Single-residue replacements in a nanobody designed against a DNA methyltransferase domain

The nanobody covered a largely acidic surface formed by a helix near the target's N terminus and the neighbouring loops. The target was a methylated-DNA-[protein]-cysteine S-methyltransferase DNA binding domain-containing protein from Actinomycetes. Binding was never measured, and every structure and outcome described here is a computational prediction.

Target sequence: MDSVTDRVVEVVDSIPEGRVMTYGAVARVAGTGARAVGRVLHDGGHDIPWWRVVDAGGRPYGAATEYVRKRFLEESTPLDVDRRGTVVNLATASWSPDERHA

Starting nanobody: QVQLVESGGALVQPGGSLRLSCAASGFTLRSYNTRWYRQAPGKEREWVAGISGRLGITSYEDSVKGRFTISRDDARNTVYLQMNSLKPEDTAVYYCAARNPFRVPSPGEYDYWGQGTQVTVSS

Here is the predicted structure of the unmutated complex.
């Protein structure tokens, strides 16, 4: 039921296409710390959209890879075109599951 | 014996409401991430909304946010999609799908898919 890994996996799998969460935001929802989130993503082995987790600067795990760029293009993820490398525009792409709609 | 069955699709006027149901048998939706997809004629299938298993985390595609609400009734083993303020562009066959995010599978695979239910919003 409640391993840190399981909760992190569930939260990350919930992030919509074109949206991202920071490591800290995932950690808060999963009830853990940002380092634990990073470890789960580093260890791998799950079919989850790990590229949708970014640091506070908008840089994803594996930001230098063409794989990550391709995923963001396919998902129409807003990128910060004025910054070097693959950087997500957090102002437009940040997502939080704490919001509910009626 | 294992299946997902969608229901609730209908013909409605713009501005109307529908509630779609996705009932599971043979497995427990609480252990799965459940998602609604839709496919309009001549278009690619697109993700609409999702609800995660244990934590109940909800998520929505931008064009339906504020109009659609996903929920789950664990006692009935059913996921719902409440669709309000319907528009002609919401016309599609709606599918539910369930995936177990904890297995090590090929990306994009789902354990189960429903057969679909037609929603038509007349202009």
């Amino acid at each position: 039921m409640d391993s840190v890994t399981d909760r992190v996996v569930e939260v990350v799998d919930s992030i919509p296409e074109g949206r991202v969460m920071t490591y800290g935001a995932v950690a808060r929802v999963a009830g853990t710390g940002a380092r634990a989130v990073g470890r789960v993503l580093h260890d791998g082995g799950h079919d989850i959209p790990w590229w949708r987790v970014v640091d506070a600067g908008g840089r994803p795990y594996g930001a230098a890879t063409e794989y990550v760029r391709k995923r963001f293009l396919e998902e129409s993820t807003p990128l910060d075109v004025d910054r070097r490398g693959t950087v997500v525009n957090l102002a437009t792409a940040s997502w939080s599951p704490d919001e509910r709609h009626a | 014996q294992v299946q997902l069955v969608e229901s609730g699709g209908a013909l409605v006027q713009p501005g109307g409401s529908l509630r779609l149901s996705c009932a599971a048998s043979g497995f427990t939706l609480r252990s799965y991430n459940t998602r609604w997809y839709r496919q309009a004629p001549g278009k690619e299938r697109e993700w609409v909304a999702g609800i995660s298993g244990r934590l109940g985390i909800t998520s929505y595609e931008d064009s339906v946010k504020g109009r659609f609400t996903i929920s789950r009734d664990d006692a009935r083993n059913t996921v719902y999609l409440q669709m309000n303020s319907l528009k002609p562009e919401d016309t599609a066959v709606y599918y539910c799908a369930a995936r177990n995010p904890f297995r090590v599978p090929s990306p994009g695979e789902y354990d189960y898919w429903g057969q679909g239910t037609q929603v038509t919003v007349s202009s």

Residues are numbered sequentially along each chain, without an antibody numbering scheme. In the starting design, the first running best, the binder's CDR2 loop met target Glu10, while CDR1 and CDR3 converged on target Asp13.

Variant 1. Leu55Gln, in CDR2, was predicted to be damaging. The leucine had packed against target Glu10 and hydrogen-bonded to it through the backbone, whereas the variant could not be placed reliably. Since glutamine retains that backbone, the loss of nonpolar packing was the likelier cause.

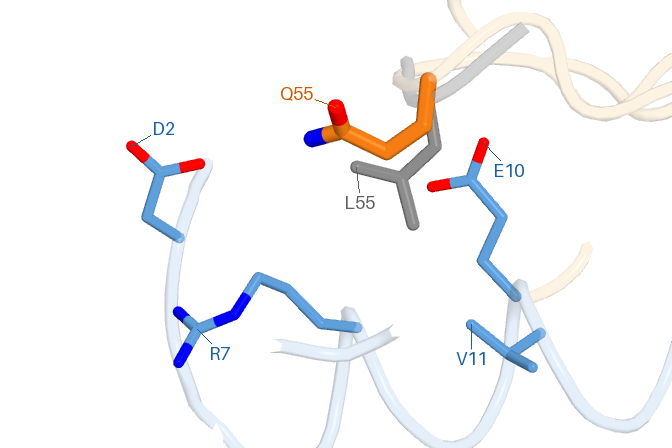
Leu55Gln overlaid on the earlier pose, with the old side chain gray, the new one orange and target Asp2, Arg7, Glu10 and Val11 blue. Only one of the repeated predictions is pictured each time, with dashes for its possible hydrogen bonds; a bond that most other predictions lack is treated as absent in the text.

Variant 2. The CDR2 replacement Ile57Leu was predicted to be tolerated, leaving the running best unchanged. Isoleucine had rested against target Val11, Ser14 and Pro97; leucine kept Val11 and exchanged the others for Val29. Either aliphatic shape apparently suited this mostly nonpolar patch.

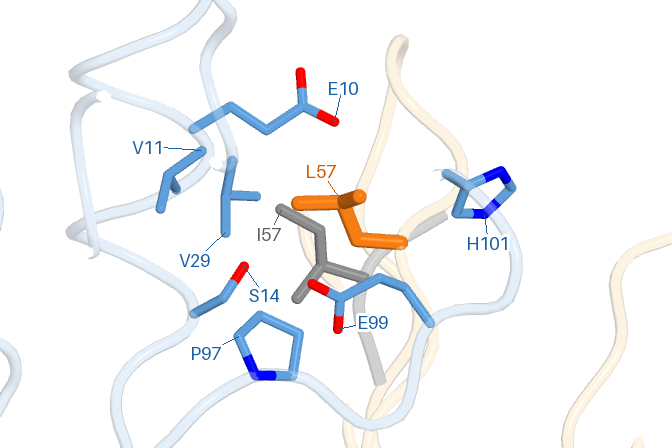
Ile57Leu among target residues including Val11, Ser14, Val29 and Pro97.

Variant 3. A damaging effect was predicted for Pro101Glu in CDR3. Proline had lain against target Val9 and Asp13, and no convincing complex emerged with glutamate. A carboxylate beside Asp13 was probably repelled, and removing the ring may also have loosened the loop.

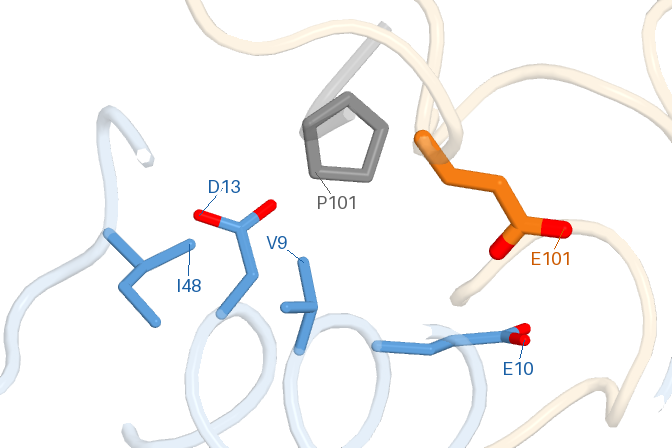
Pro101Glu overlaid on the earlier pose, with target Val9, Glu10, Asp13 and Ile48.

Variant 4. Glu109Asp, in CDR3, was predicted to be tolerated but was not retained. Glutamate had only grazed target Asp47, and the shorter aspartate made no consistent contact, so there seemed to be little to lose.

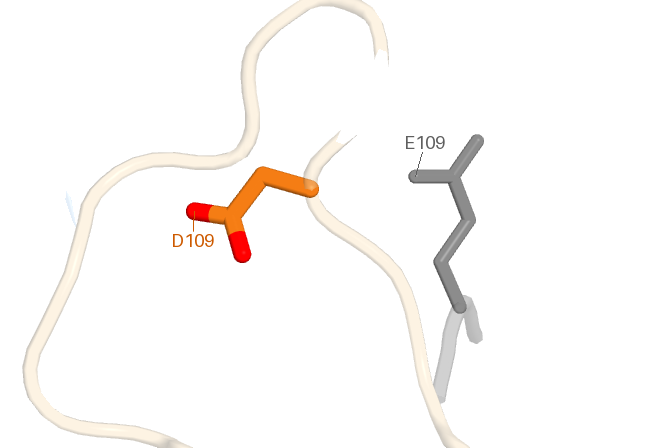
Glu109Asp, with the old binder overlaid on the new pose and no target residue near enough to draw.

Variant 5. In CDR2, Leu55Asp was predicted to be damaging. Leucine's contacts with target Glu10 gave way to an uncertain placement. Like glutamine, aspartate presumably offered too little nonpolar surface, and it added negative charge beside an acidic residue.

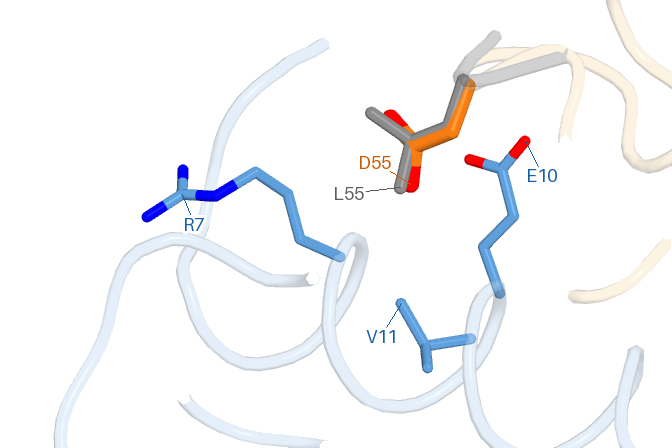
Leu55Asp overlaid on the earlier pose, with target Arg7, Glu10 and Val11.

Variant 6. The prediction for Asn33Tyr, in CDR1, was damaging. Asparagine had hydrogen-bonded to target Asp13, but with tyrosine the binder's position was poorly defined. The large aromatic ring may not have fitted so close to the helix.

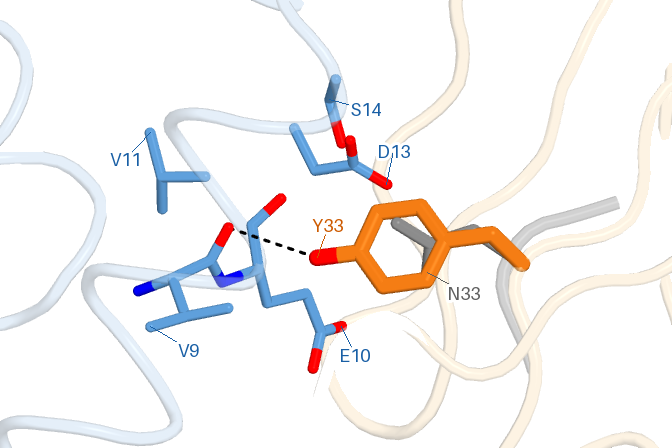
Asn33Tyr beside target Val9, Glu10, Val11, Asp13 and Ser14.

Variant 7. Ser52Lys, in CDR2, was predicted to be damaging. Serine had sat against target Glu10 and hydrogen-bonded to it; lysine yielded no dependable arrangement. Despite its complementary charge, it was probably too long for a site occupied by a small hydroxyl side chain.

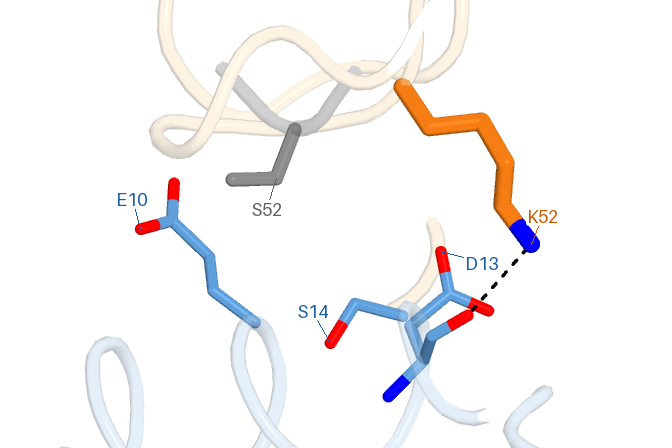
Ser52Lys with target Glu10, Asp13 and Ser14.

Variant 8. The replacement Ser59Asp, in CDR2, was predicted to be damaging. Serine had packed against target Trp95, and the variant's docking was doubtful. Stripping water from a carboxylate next to that aromatic ring may have been too costly.

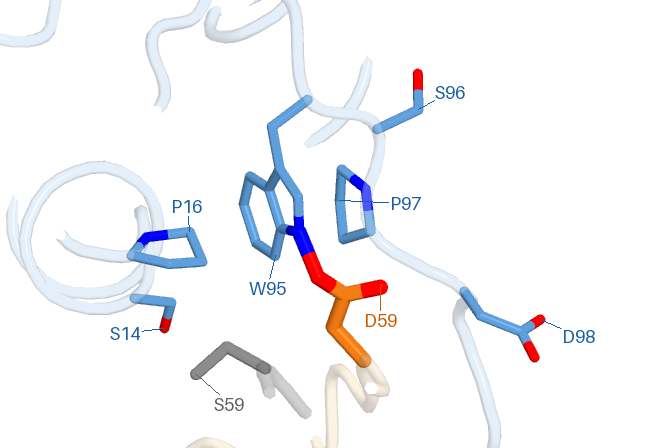
Ser59Asp near target residues including Pro16, Trp95, Pro97 and Asp98.

Variant 9. Pro107Lys, in CDR3, was predicted to be neutral and was not carried forward. Proline had leaned on target Asp47, which lysine barely reached. The added positive charge formed no salt bridge, though it may have offset the reduced packing.

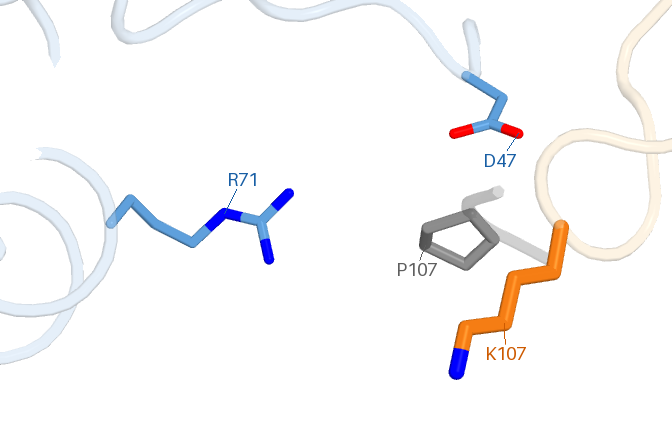
Pro107Lys with target Asp47 and Arg71.

Variant 10. For Leu55Arg, in CDR2, the predicted effect was damaging. Arginine could in principle have paired with leucine's partner, target Glu10, yet no trustworthy complex resulted. Neutral polar, acidic and basic replacements had all fared worse, suggesting that this position needed hydrophobic packing.

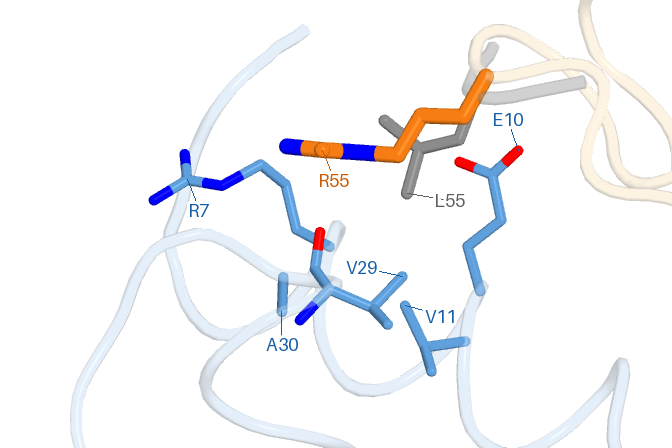
Leu55Arg overlaid on the earlier pose, with target Arg7, Glu10, Val11, Val29 and Ala30.

Variant 11. Pro105Arg, in CDR3, was predicted to be advantageous and entered the running best. Proline had only brushed target Asp47, and arginine held no steady contact, so the contacts did not explain the gain. Longer-range attraction to the acidic surface or a freer loop backbone may have contributed.

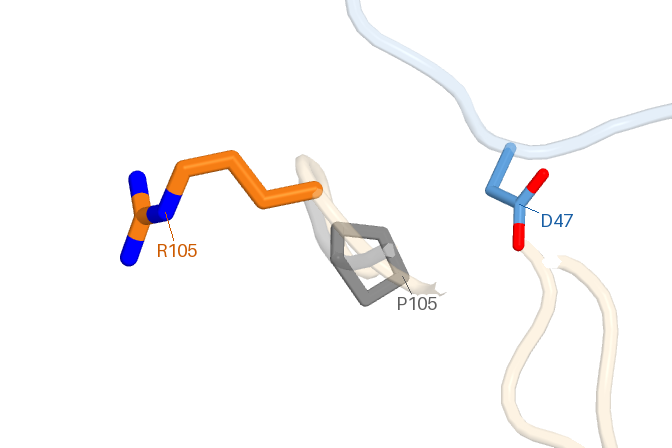
Pro105Arg near target Asp47.

Variant 12. Arg103Met, in CDR3, was predicted to be tolerated, and the running best stood. Both side chains made only marginal contact with target Asp47, suggesting that the charge at this position contributed little.

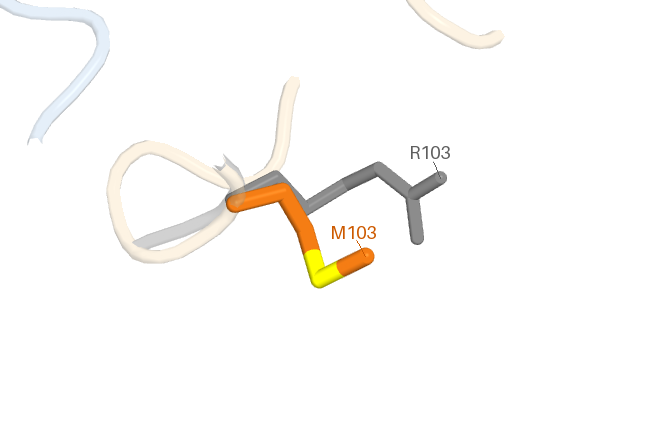
Arg103Met, with no target residue close enough to draw.

Variant 13. The CDR1 replacement Asn33Lys was predicted to be damaging. Where asparagine had hydrogen-bonded to target Asp13, lysine left the interface unresolved. Binder Arg35 and Arg99 already formed salt bridges with that aspartate, so another long cation may have crowded and repelled them.

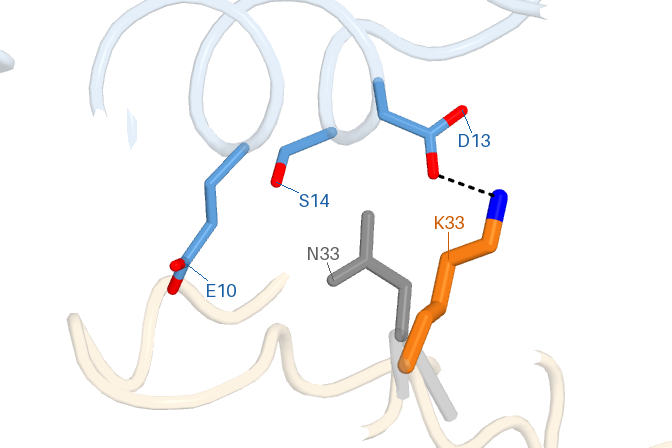
Asn33Lys with target Glu10, Asp13 and Ser14.

Variant 14. Arg103Ser, in CDR3, was predicted to make little difference and was not kept. Serine, like arginine, scarcely met target Asp47. Together with the methionine variant, this pointed to a peripheral position that accepted different sizes and polarities.

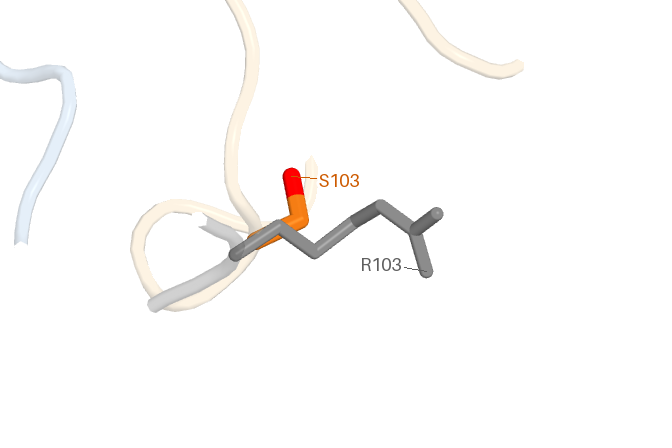
Arg103Ser, with no target residue within drawing distance.

Variant 15. In CDR1, Asn33Leu was predicted to be advantageous, and it joined Arg105 in the running best. Packing against target Asp13 replaced the hydrogen bond to it. Binder Arg35 lost its salt bridge with Asp13 and its hydrogen bond to that residue's backbone, bonding instead to the backbone of target Ser14, while binder Pro107 gained packing against target Trp51. Leucine plausibly filled the space without tyrosine's bulk or lysine's length and charge.

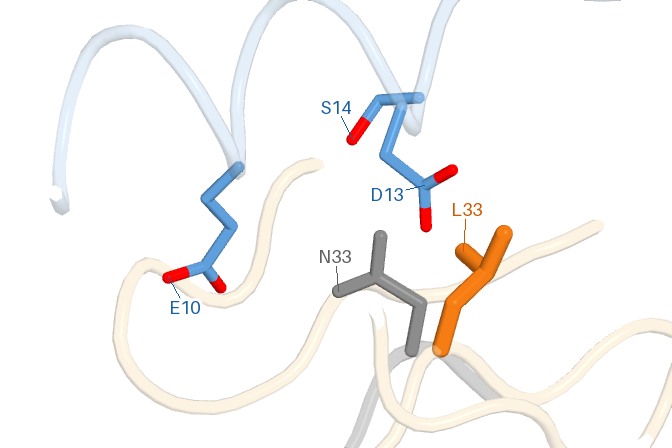
Asn33Leu with target Glu10, Asp13 and Ser14.

Variant 16. Arg99Phe, in CDR3, was predicted to be severely damaging. Arginine had packed against target Asp13, formed a salt bridge with it and hydrogen-bonded to the backbone of target Asp47. Phenylalanine can supply neither polar interaction, which probably explained why no credible binding mode was found.

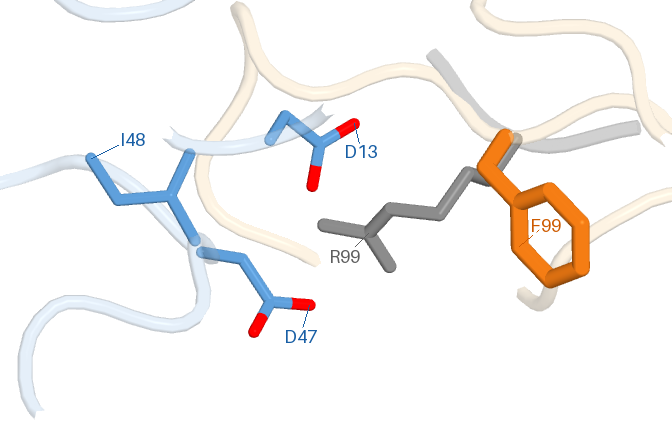
Arg99Phe with target Asp13, Asp47 and Ile48.

Variant 17. Thr58Ile, in CDR2, was predicted to be advantageous and was carried forward. Threonine had only skimmed target Trp95, Pro97 and Asp98. Isoleucine packed against target Glu99 and His101, and its backbone hydrogen-bonded to the backbones of Asp98 and Glu99. Target Asp98 also gained a hydrogen bond with the backbone of binder Tyr60 and a salt bridge with binder Lys65. The larger nonpolar side chain may have helped the target's C-terminal strand settle alongside CDR2.

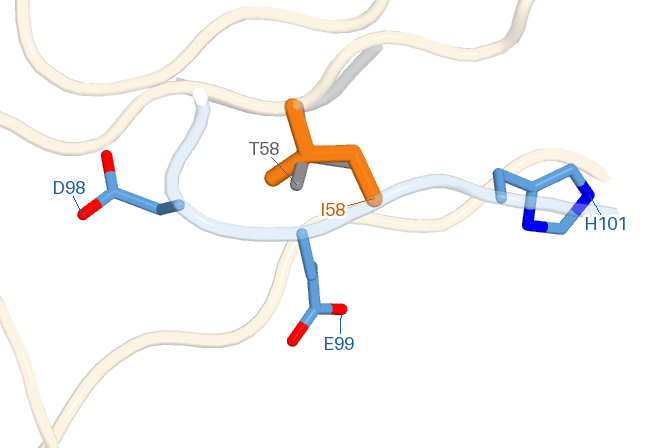
Thr58Ile with target Asp98, Glu99 and His101.

The overall best design combined Asn33Leu, Thr58Ile and Pro105Arg. It ranked far above the start in the predictions, although its interface was modelled with only moderate confidence.

Final nanobody: QVQLVESGGALVQPGGSLRLSCAASGFTLRSYLTRWYRQAPGKEREWVAGISGRLGIISYEDSVKGRFTISRDDARNTVYLQMNSLKPEDTAVYYCAARNPFRVRSPGEYDYWGQGTQVTVSS

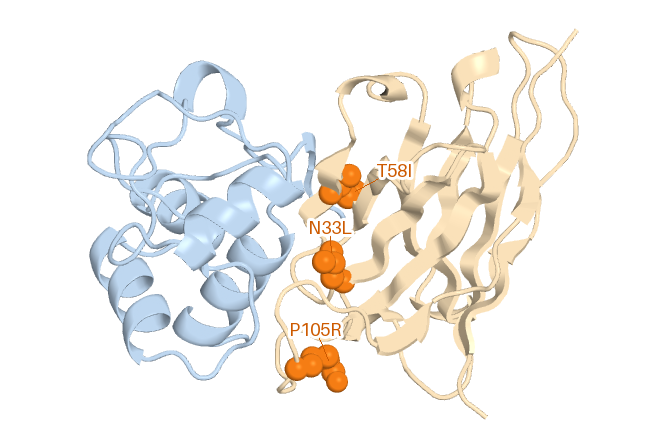
The whole final complex, with the target pale blue, the binder pale orange and the side chains of binder Leu33, Ile58 and Arg105 as orange spheres.

Against this target, the predictions favored a binder that held both the acidic helix and the C-terminal strand. At target Asp13, they favored Arg99 for its salt bridge, flanked by Pro101 and a medium-sized aliphatic residue at binder position 33. Around target Glu10 and Val11, they favored a small hydrogen-bonding residue at binder position 52, leucine at 55, and isoleucine or leucine at 57. Isoleucine at 58 supported backbone pairing with the strand, and the small, uncharged Ser59 suited target Trp95. Arginine was preferred to proline at binder position 105, while 103, 107 and 109 accepted the replacements tried.

The predictions disfavored, above all, exchanging Arg99 for phenylalanine. They also argued against polar or charged residues at binder position 55, acidic residues at 59 or 101, tyrosine at 33, and lysine at 33 or 52. Although the surface was acidic, side chains facing the helix appeared to need a close fit more than additional positive charge.